# Binder mutations at the surface of a Holliday junction resolvase

The target was a Holliday junction resolvase.

Target sequence: MNSREKGKRGERQLANILKEYGYEARRNQQYCGANGDADVVGLPGVHIECKWVEKLNLDSAMEQAIRDAKEGEIPAVFHKKNKREWYVTLRLKHFMKIYEVFEKFLRR

Starting binder: MKEELLKVLREAKKELKDILENYKLSEADANIVKSAIEAIEQLEKKLKSNKMSVKEVIMQLLFWLLWMEVMAPDNPVIIKFAKEFQKKVDALR

Modelled complex:
Amino acid sequence: MNSREKGKRGERQLANILKEYGYEARRNQQYCGANGDADVVGLPGVHIECKWVEKLNLDSAMEQAIRDAKEGEIPAVFHKKNKREWYVTLRLKHFMKIYEVFEKFLRR
Amino acid sequence: MKEELLKVLREAKKELKDILENYKLSEADANIVKSAIEAIEQLEKKLKSNKMSVKEVIMQLLFWLLWMEVMAPDNPVIIKFAKEFQKKVDALR
Repeated sequence: MNSREKGKRGERQLANILKEYGYEARRNQQYCGANGDADVVGLPGVHIECKWVEKLNLDSAMEQAIRDAKEGEIPAVFHKKNKREWYVTLRLKHFMKIYEVFEKFLRR
Repeated sequence: MKEELLKVLREAKKELKDILENYKLSEADANIVKSAIEAIEQLEKKLKSNKMSVKEVIMQLLFWLLWMEVMAPDNPVIIKFAKEFQKKVDALR
């Protein structure tokens, strides 16, 4: 499977997983690559960069996600290796905002 | 209770759209509002289709109202909206 086909397979798999969590997620099928659209859409507030690669340059992937995300969105890299589970990487500052909401929710 | 919650979701969506139309928001704050609208639209669909219970929708709406406070803490229009609708959600519980 060439890298383009593996990239499409990763996006479909991730979108299907997010649908199992109840989101209207899908692959972004826009042909205009210049606008920096997310690879998978339908997770509100999150800009998704999807990587299925065996040697991930995490810094480069995060820089791409940050560059392409809209201001106010969380840039996130969803990434996987063969025969491994999916991981999500985001900046510490955004994780701490999620954690703050979690704490506020627990106190109600 | 389902019908009351649907009214609150529609009201929240309408007020957020009015905020986008009537206030000059930073790019970040405008995108936070747009993301909340998208989330509320998904909740409305799940409630109408019975894919999510009334209780789950209430809890997720509350999460989004708190999210707006955390993400736009210095925007008085957004904070007023979030606090006002938290009261409306609490009245449904």

All structures and binding effects described here were predicted by computation, and none was measured.

## 1. A28G + Q42E + F63A

The A28G + Q42E + F63A variant looked like a far worse binder in the predictions than the template, the best design so far. Binder A28 and F63 had rested on target E71 and V101, while Q42 had hydrogen-bonded to the target's G42 backbone. No reliable pose emerged, so the loss could not be traced to one mutation.

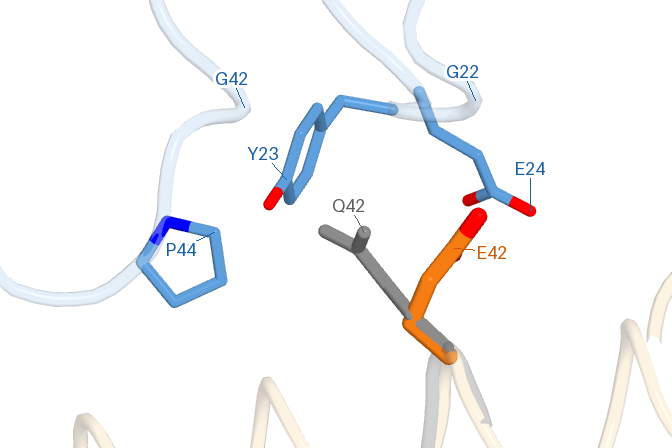
Q42E laid onto the template's pose near target E24, G42 and P44, with the old side chain gray, the new one orange and target residues blue. Dashes in these pictures mark polar contacts in a single prediction; only those that persist from model to model count as bonds in the text.

## 2. N31H + E38T + A39M

With N31H + E38T + A39M in place, predicted binding fell steeply. On binder helix 2, H31 touched target K70 and E73 but lacked the asparagine's hydrogen bond to the E71 backbone. Positions 38 and 39 both left target P44. Either loss could have weakened this helix's hold on the target's loops.

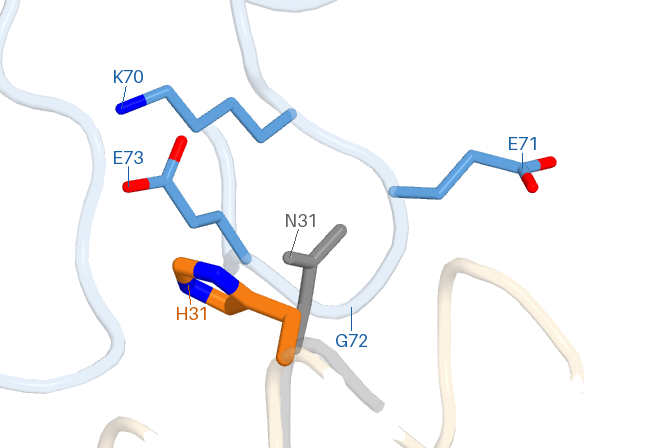
N31H beside target K70, E71, G72 and E73.

## 3. E38Q

Versus the template, E38Q was predicted to bind about equally well. Glutamine lay against target P44 just as the similarly shaped glutamate had, suggesting that this contact did not need a negative charge. The template kept E38.

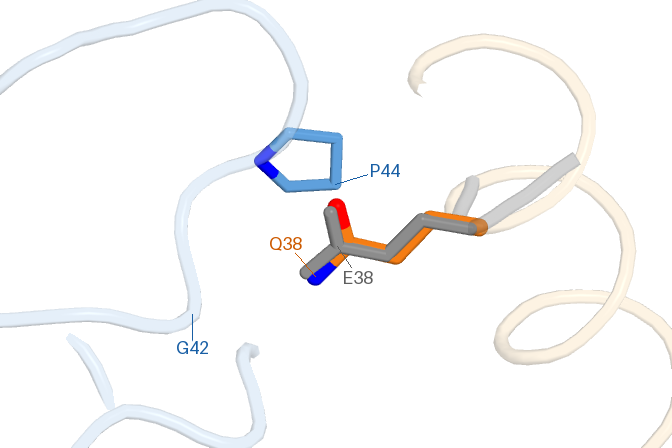
E38Q beside target G42 and P44.

## 4. N31F + L62Q + Q86R

In mutant N31F + L62Q + Q86R, predicted target binding was greatly diminished. The model could not place this binder with confidence. Phenylalanine lacked N31's hydrogen-bonding amide, glutamine put a polar group where L62 had met target F105 and R108, and arginine brought a like charge to where Q86 had bonded to R108. Any of these might have contributed.

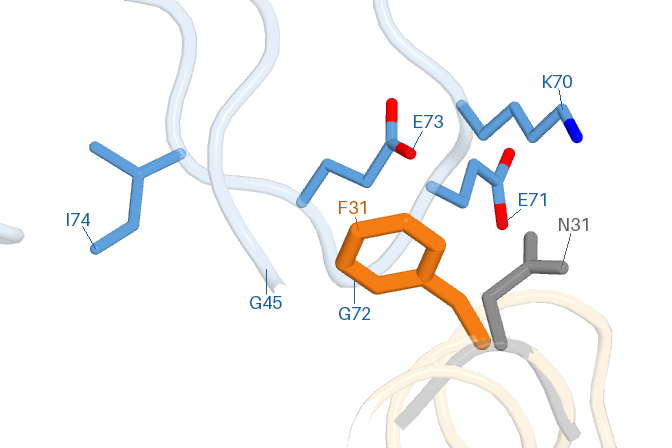
N31F laid onto the template's pose near target K70 through I74.

## 5. K46N

The K46N variant looked like a better binder than the template in the predictions. Asparagine kept the lysine's hydrogen bond to the target's G22 backbone, though not its packing there. One turn away on helix 2, binder Q42 gained contact with target Y23 and E24, including a hydrogen bond to the E24 backbone. The shorter side chain may have let the helix settle against this loop. This variant became the template.

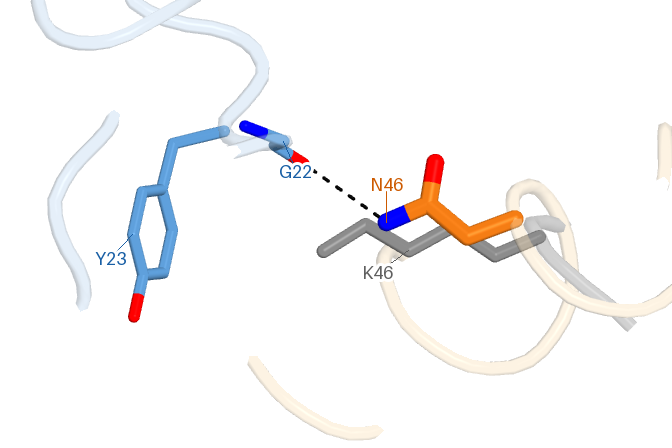
K46N beside target G22 and Y23.

## 6. E27D + A28K + Q42F

With E27D + A28K + Q42F in place, computed binding dropped sharply. Binder D27 only grazed target E71, while K28 still leaned on it, and I32 lost target G72. F42 reached target G22 and Y23 but could not reproduce the glutamine's hydrogen bonds to the E24 and G42 backbones, a plausible but unisolated cause.

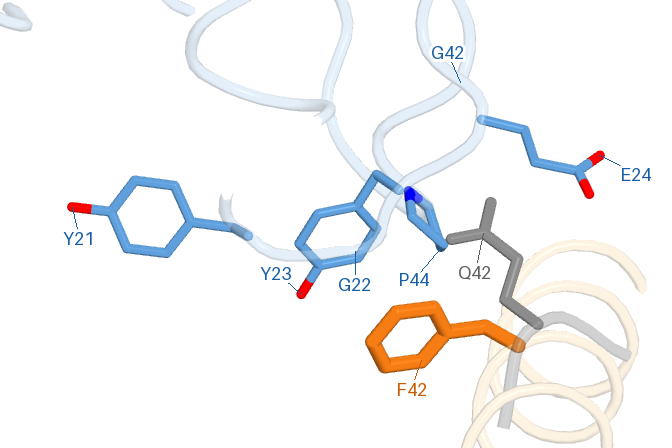
Q42F among target Y21 through E24, G42 and P44.

## 7. E4Q + W64A + K83E

Versus the template, E4Q + W64A + K83E was predicted to bind worse. Binder positions 4 and 83 had no lasting target contact before or after. Alanine could not reach target P44 as W64 had, and binder L66 lost target V101. The missing indole was the likeliest explanation, although the charge changes were not tested apart.

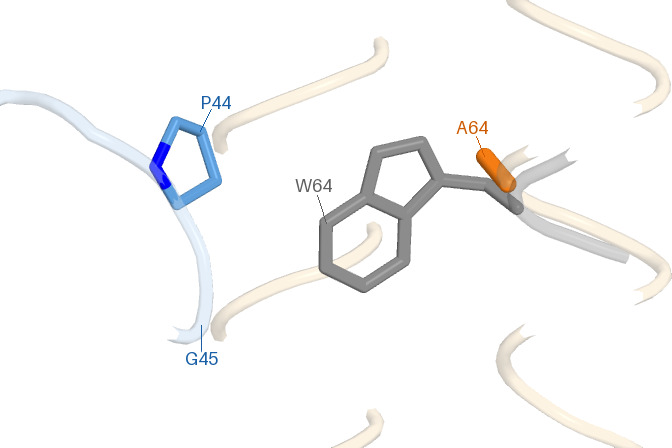
W64A beside target P44 and G45.

## 8. E27H

In mutant E27H, predicted target binding was roughly preserved. Binder E27 had packed against the like-charged target E71, whereas histidine hardly met it. Relief from repulsion may have offset the lost contact, or neither mattered much. E27 stayed.

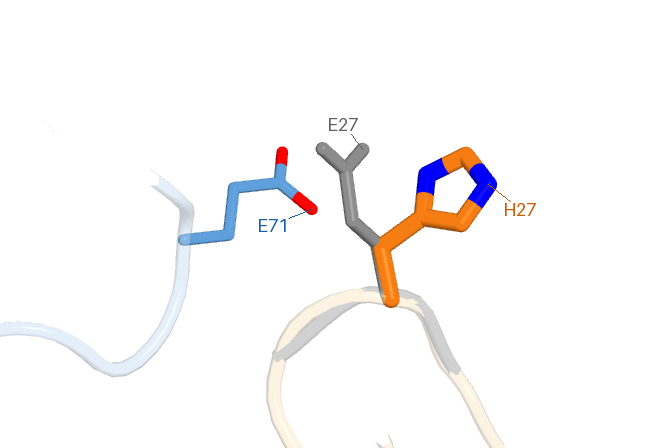
E27H beside target E71.

## 9. I32A + L66A + R93K

The I32A + L66A + R93K variant looked like a much poorer binder than the template in the predictions. Binder A32 lost target G72, and K93 made no stable contact where arginine had approached target R108. L66 had spanned target V101, K104 and F105, but alanine reached only K104. Binder W67 also lost target K97 and I98. A new hydrogen bond from binder S35 to the target's G45 backbone apparently could not compensate.

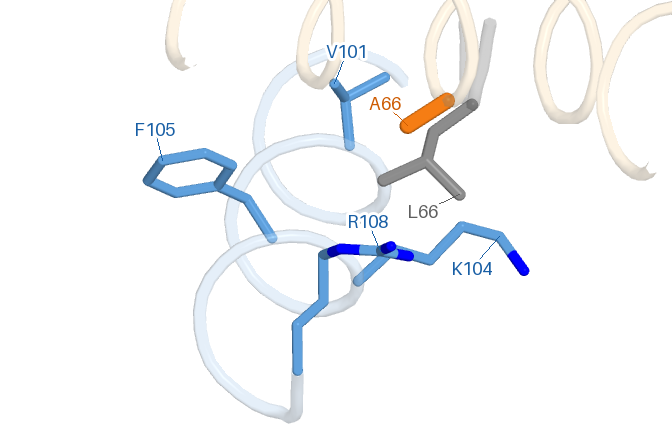
L66A facing target V101, K104, F105 and R108.

## 10. N46T

With N46T in place, predicted binding fell. Threonine scarcely touched target G22, and the asparagine's hydrogen bond to that backbone disappeared. Its short, branched side chain probably could not bring a donor within reach. N46 was retained.

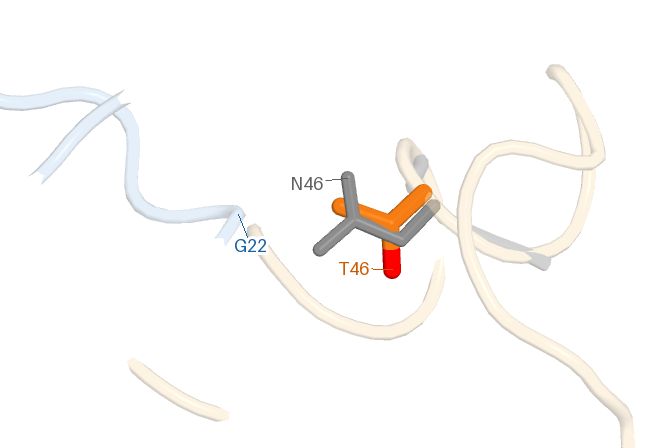
N46T beside target G22.

## 11. L66A

Versus the template, L66A alone was predicted to bind worse. Position 66 again lost target V101 and F105, and its helix 3 neighbor W67 again lost target K97 and I98. Leucine thus appeared both to cover a hydrophobic patch and to help seat the tryptophan. The decline was smaller than in variant 9, suggesting that I32A, R93K or both had added to that loss.

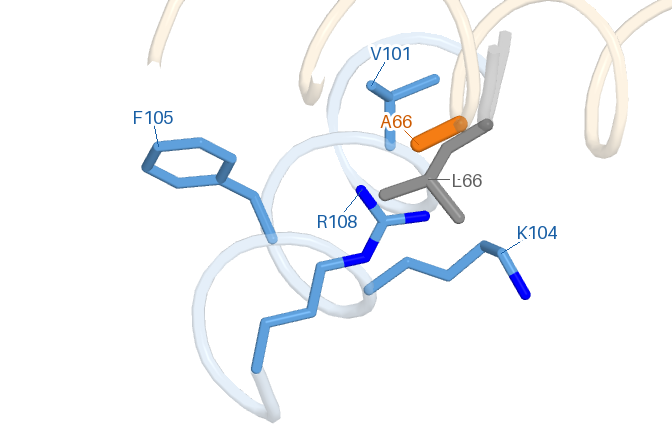
The single mutation L66A beside target V101, K104, F105 and R108.

## 12. E38R + W67L + Q86L

In mutant E38R + W67L + Q86L, computed target binding was diminished. Binder W67 had covered target I74, K97 and I98, while the smaller leucine met only V101. R38 merely brushed target P44 and E73, and L86 could not keep the hydrogen bond to target R108. Binder Q42 also lost its bond to the target's E24 backbone, leaving several possible causes.

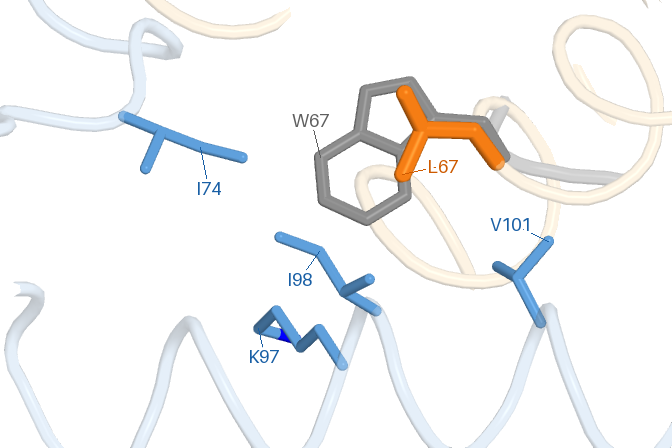
W67L among target I74, K97, I98 and V101.

## 13. N46Q + M59F + Q86S

The N46Q + M59F + Q86S variant looked like a weaker binder than the template in the predictions. Binder Q46 kept the hydrogen bond to target G22, and F59 packed on target F105 as methionine had. S86 lost the hydrogen bond to target R108, and binder W67 slipped off target K97. Keeping the G22 bond was therefore not enough to protect this combination.

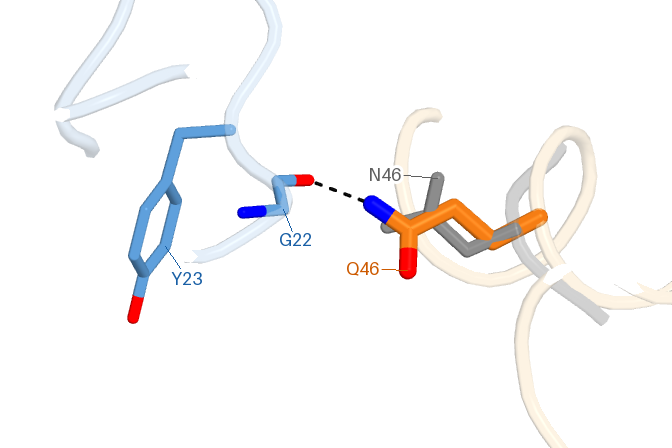
N46Q beside target G22 and Y23.

## 14. N31S + Q42V + K45E

With N31S + Q42V + K45E in place, predicted binding fell drastically. No dependable pose was found. Serine shortened the binder side chain that had bonded to the target's E71 backbone, and valine removed Q42's amide. Glutamate reversed the charge of K45, formerly salt-bridged to target E24. Three polar anchors on helix 2 had thus been altered at once.

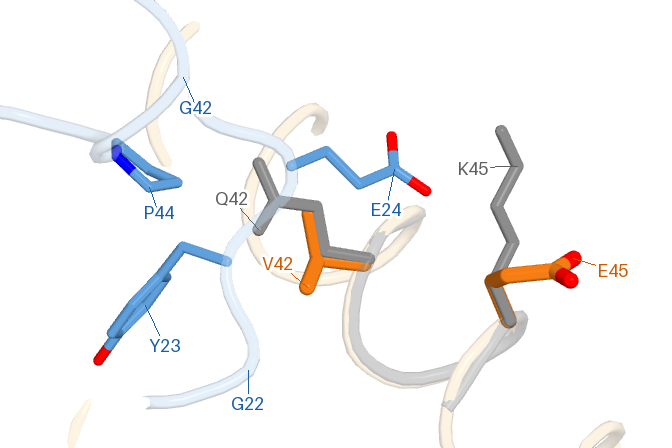
Q42V and K45E laid onto the template's pose near target E24, G42 and P44.

## 15. M59N + L62I + R93Y

Versus the template, M59N + L62I + R93Y was predicted to bind better. Binder N59 still lay on target F105, and I62 kept the leucine's contacts with F105 and R108. Y93 had no steady target contact, but it removed a positive charge from beside R108. Reduced repulsion was a possible reason, though no variant isolated it. All three mutations entered the template.

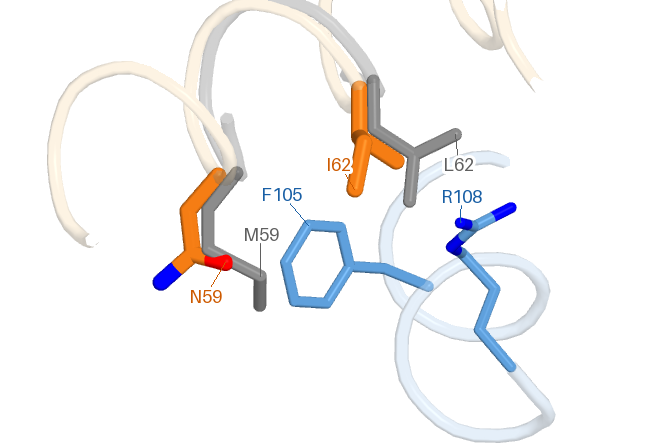
L62I and M59N beside target F105 and R108.

## 16. F63I + W64V + D90Y

In mutant F63I + W64V + D90Y, predicted target binding was severely diminished. The complex could not be modelled confidently. Smaller, branched side chains replaced the binder rings that had covered target V101 and P44, and tyrosine removed the charge behind D90's salt bridge to target R108. Their separate costs remained unknown.

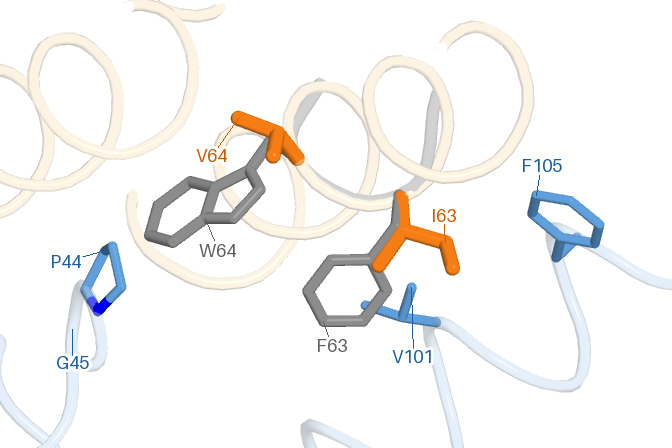
F63I and W64V laid onto the template's pose near target P44, G45, V101 and F105.

## 17. Q60R + L61F + A72S

The Q60R + L61F + A72S variant looked like a better binder than the template in the predictions. Binder Q60 had only skimmed target Y23, whereas the longer arginine hydrogen-bonded to Y23 and to the Y21 backbone. Binder W64 and M71 added contacts with target G45 and G72, respectively. Positions 61 and 72 of the binder stayed out of steady contact, making R60 the most direct explanation, though indirect effects remained possible. All three were carried forward.

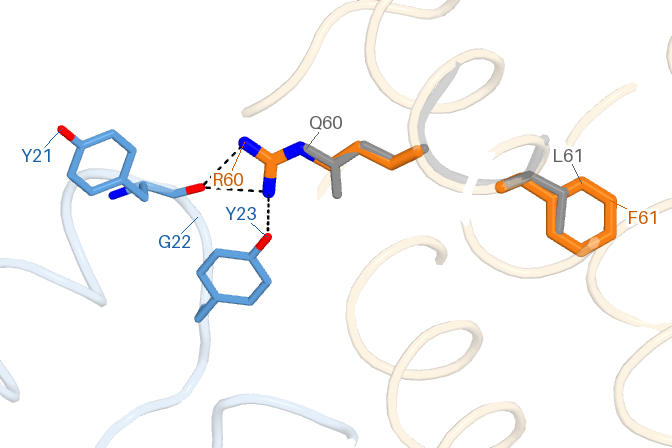
Q60R and L61F near target Y21, G22 and Y23.

## 18. K45H + M52L + M71F

With K45H + M52L + M71F in place, predicted binding stayed about level. Binder H45 replaced the salt bridge to target E24 with a hydrogen bond, and L52 lost a faint contact with target Y21 and G22. F71 kept target K97 and traded G72 for I74. Binder W67 gained target G45 but lost K97 and V101, and L66 also lost V101. Gains and losses may have cancelled, and the template was unchanged.

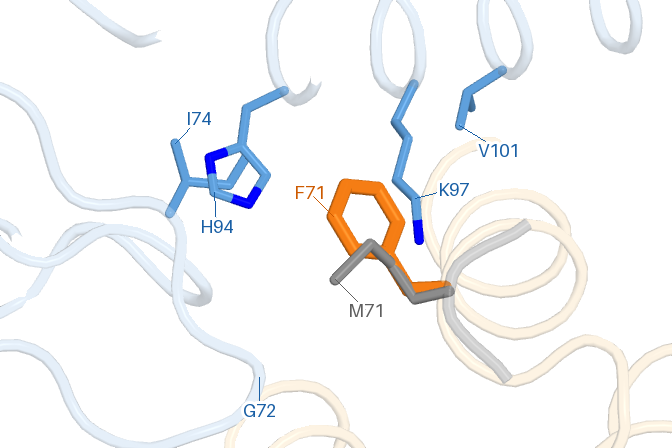
M71F among target G72, I74, H94, K97 and V101.

## What the predictions favored

Variant 17 was the best design, predicted to bind far better than the starting binder and with a confidently modelled interface. It carried K46N + M59N + Q60R + L61F + L62I + A72S + R93Y.

Final binder: MKEELLKVLREAKKELKDILENYKLSEADANIVKSAIEAIEQLEKNLKSNKMSVKEVINRFIFWLLWMEVMSPDNPVIIKFAKEFQKKVDALY

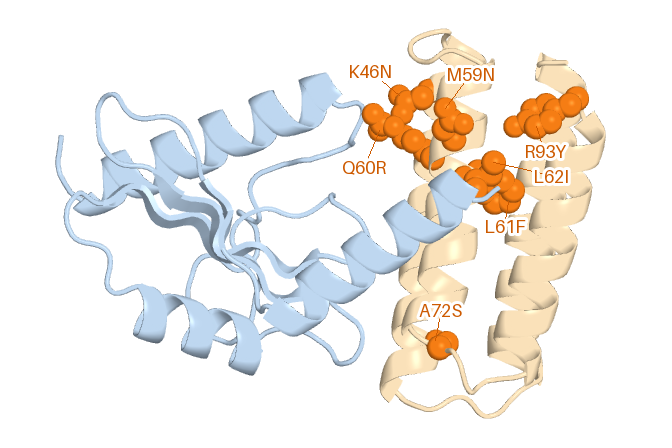
The final complex, with the target pale blue, the binder pale orange and side chains that differ from the start as orange spheres.

Against the target's loops, the predictions favored polar side chains able to reach exposed backbone: binder N31 at target E71, Q42 at E24 and G42, and N46 at G22. Binder R60 added bonds to target Y21 and Y23, while K45 and D90 paired with target E24 and R108. Binder positions 27 and 38 tolerated histidine and glutamine, respectively.

On binder helix 3, the predictions favored substantial hydrophobic side chains: I62, F63, L66 and W67 over the target surface around I98, V101 and F105, and W64 over P44. The clearest mutations to avoid were L66A and N46T, each predicted to weaken binding alone. Evidence from combined mutations also argued against shrinking the aromatic residues, replacing the amides at 31 and 42, or placing positive charge beside target R108.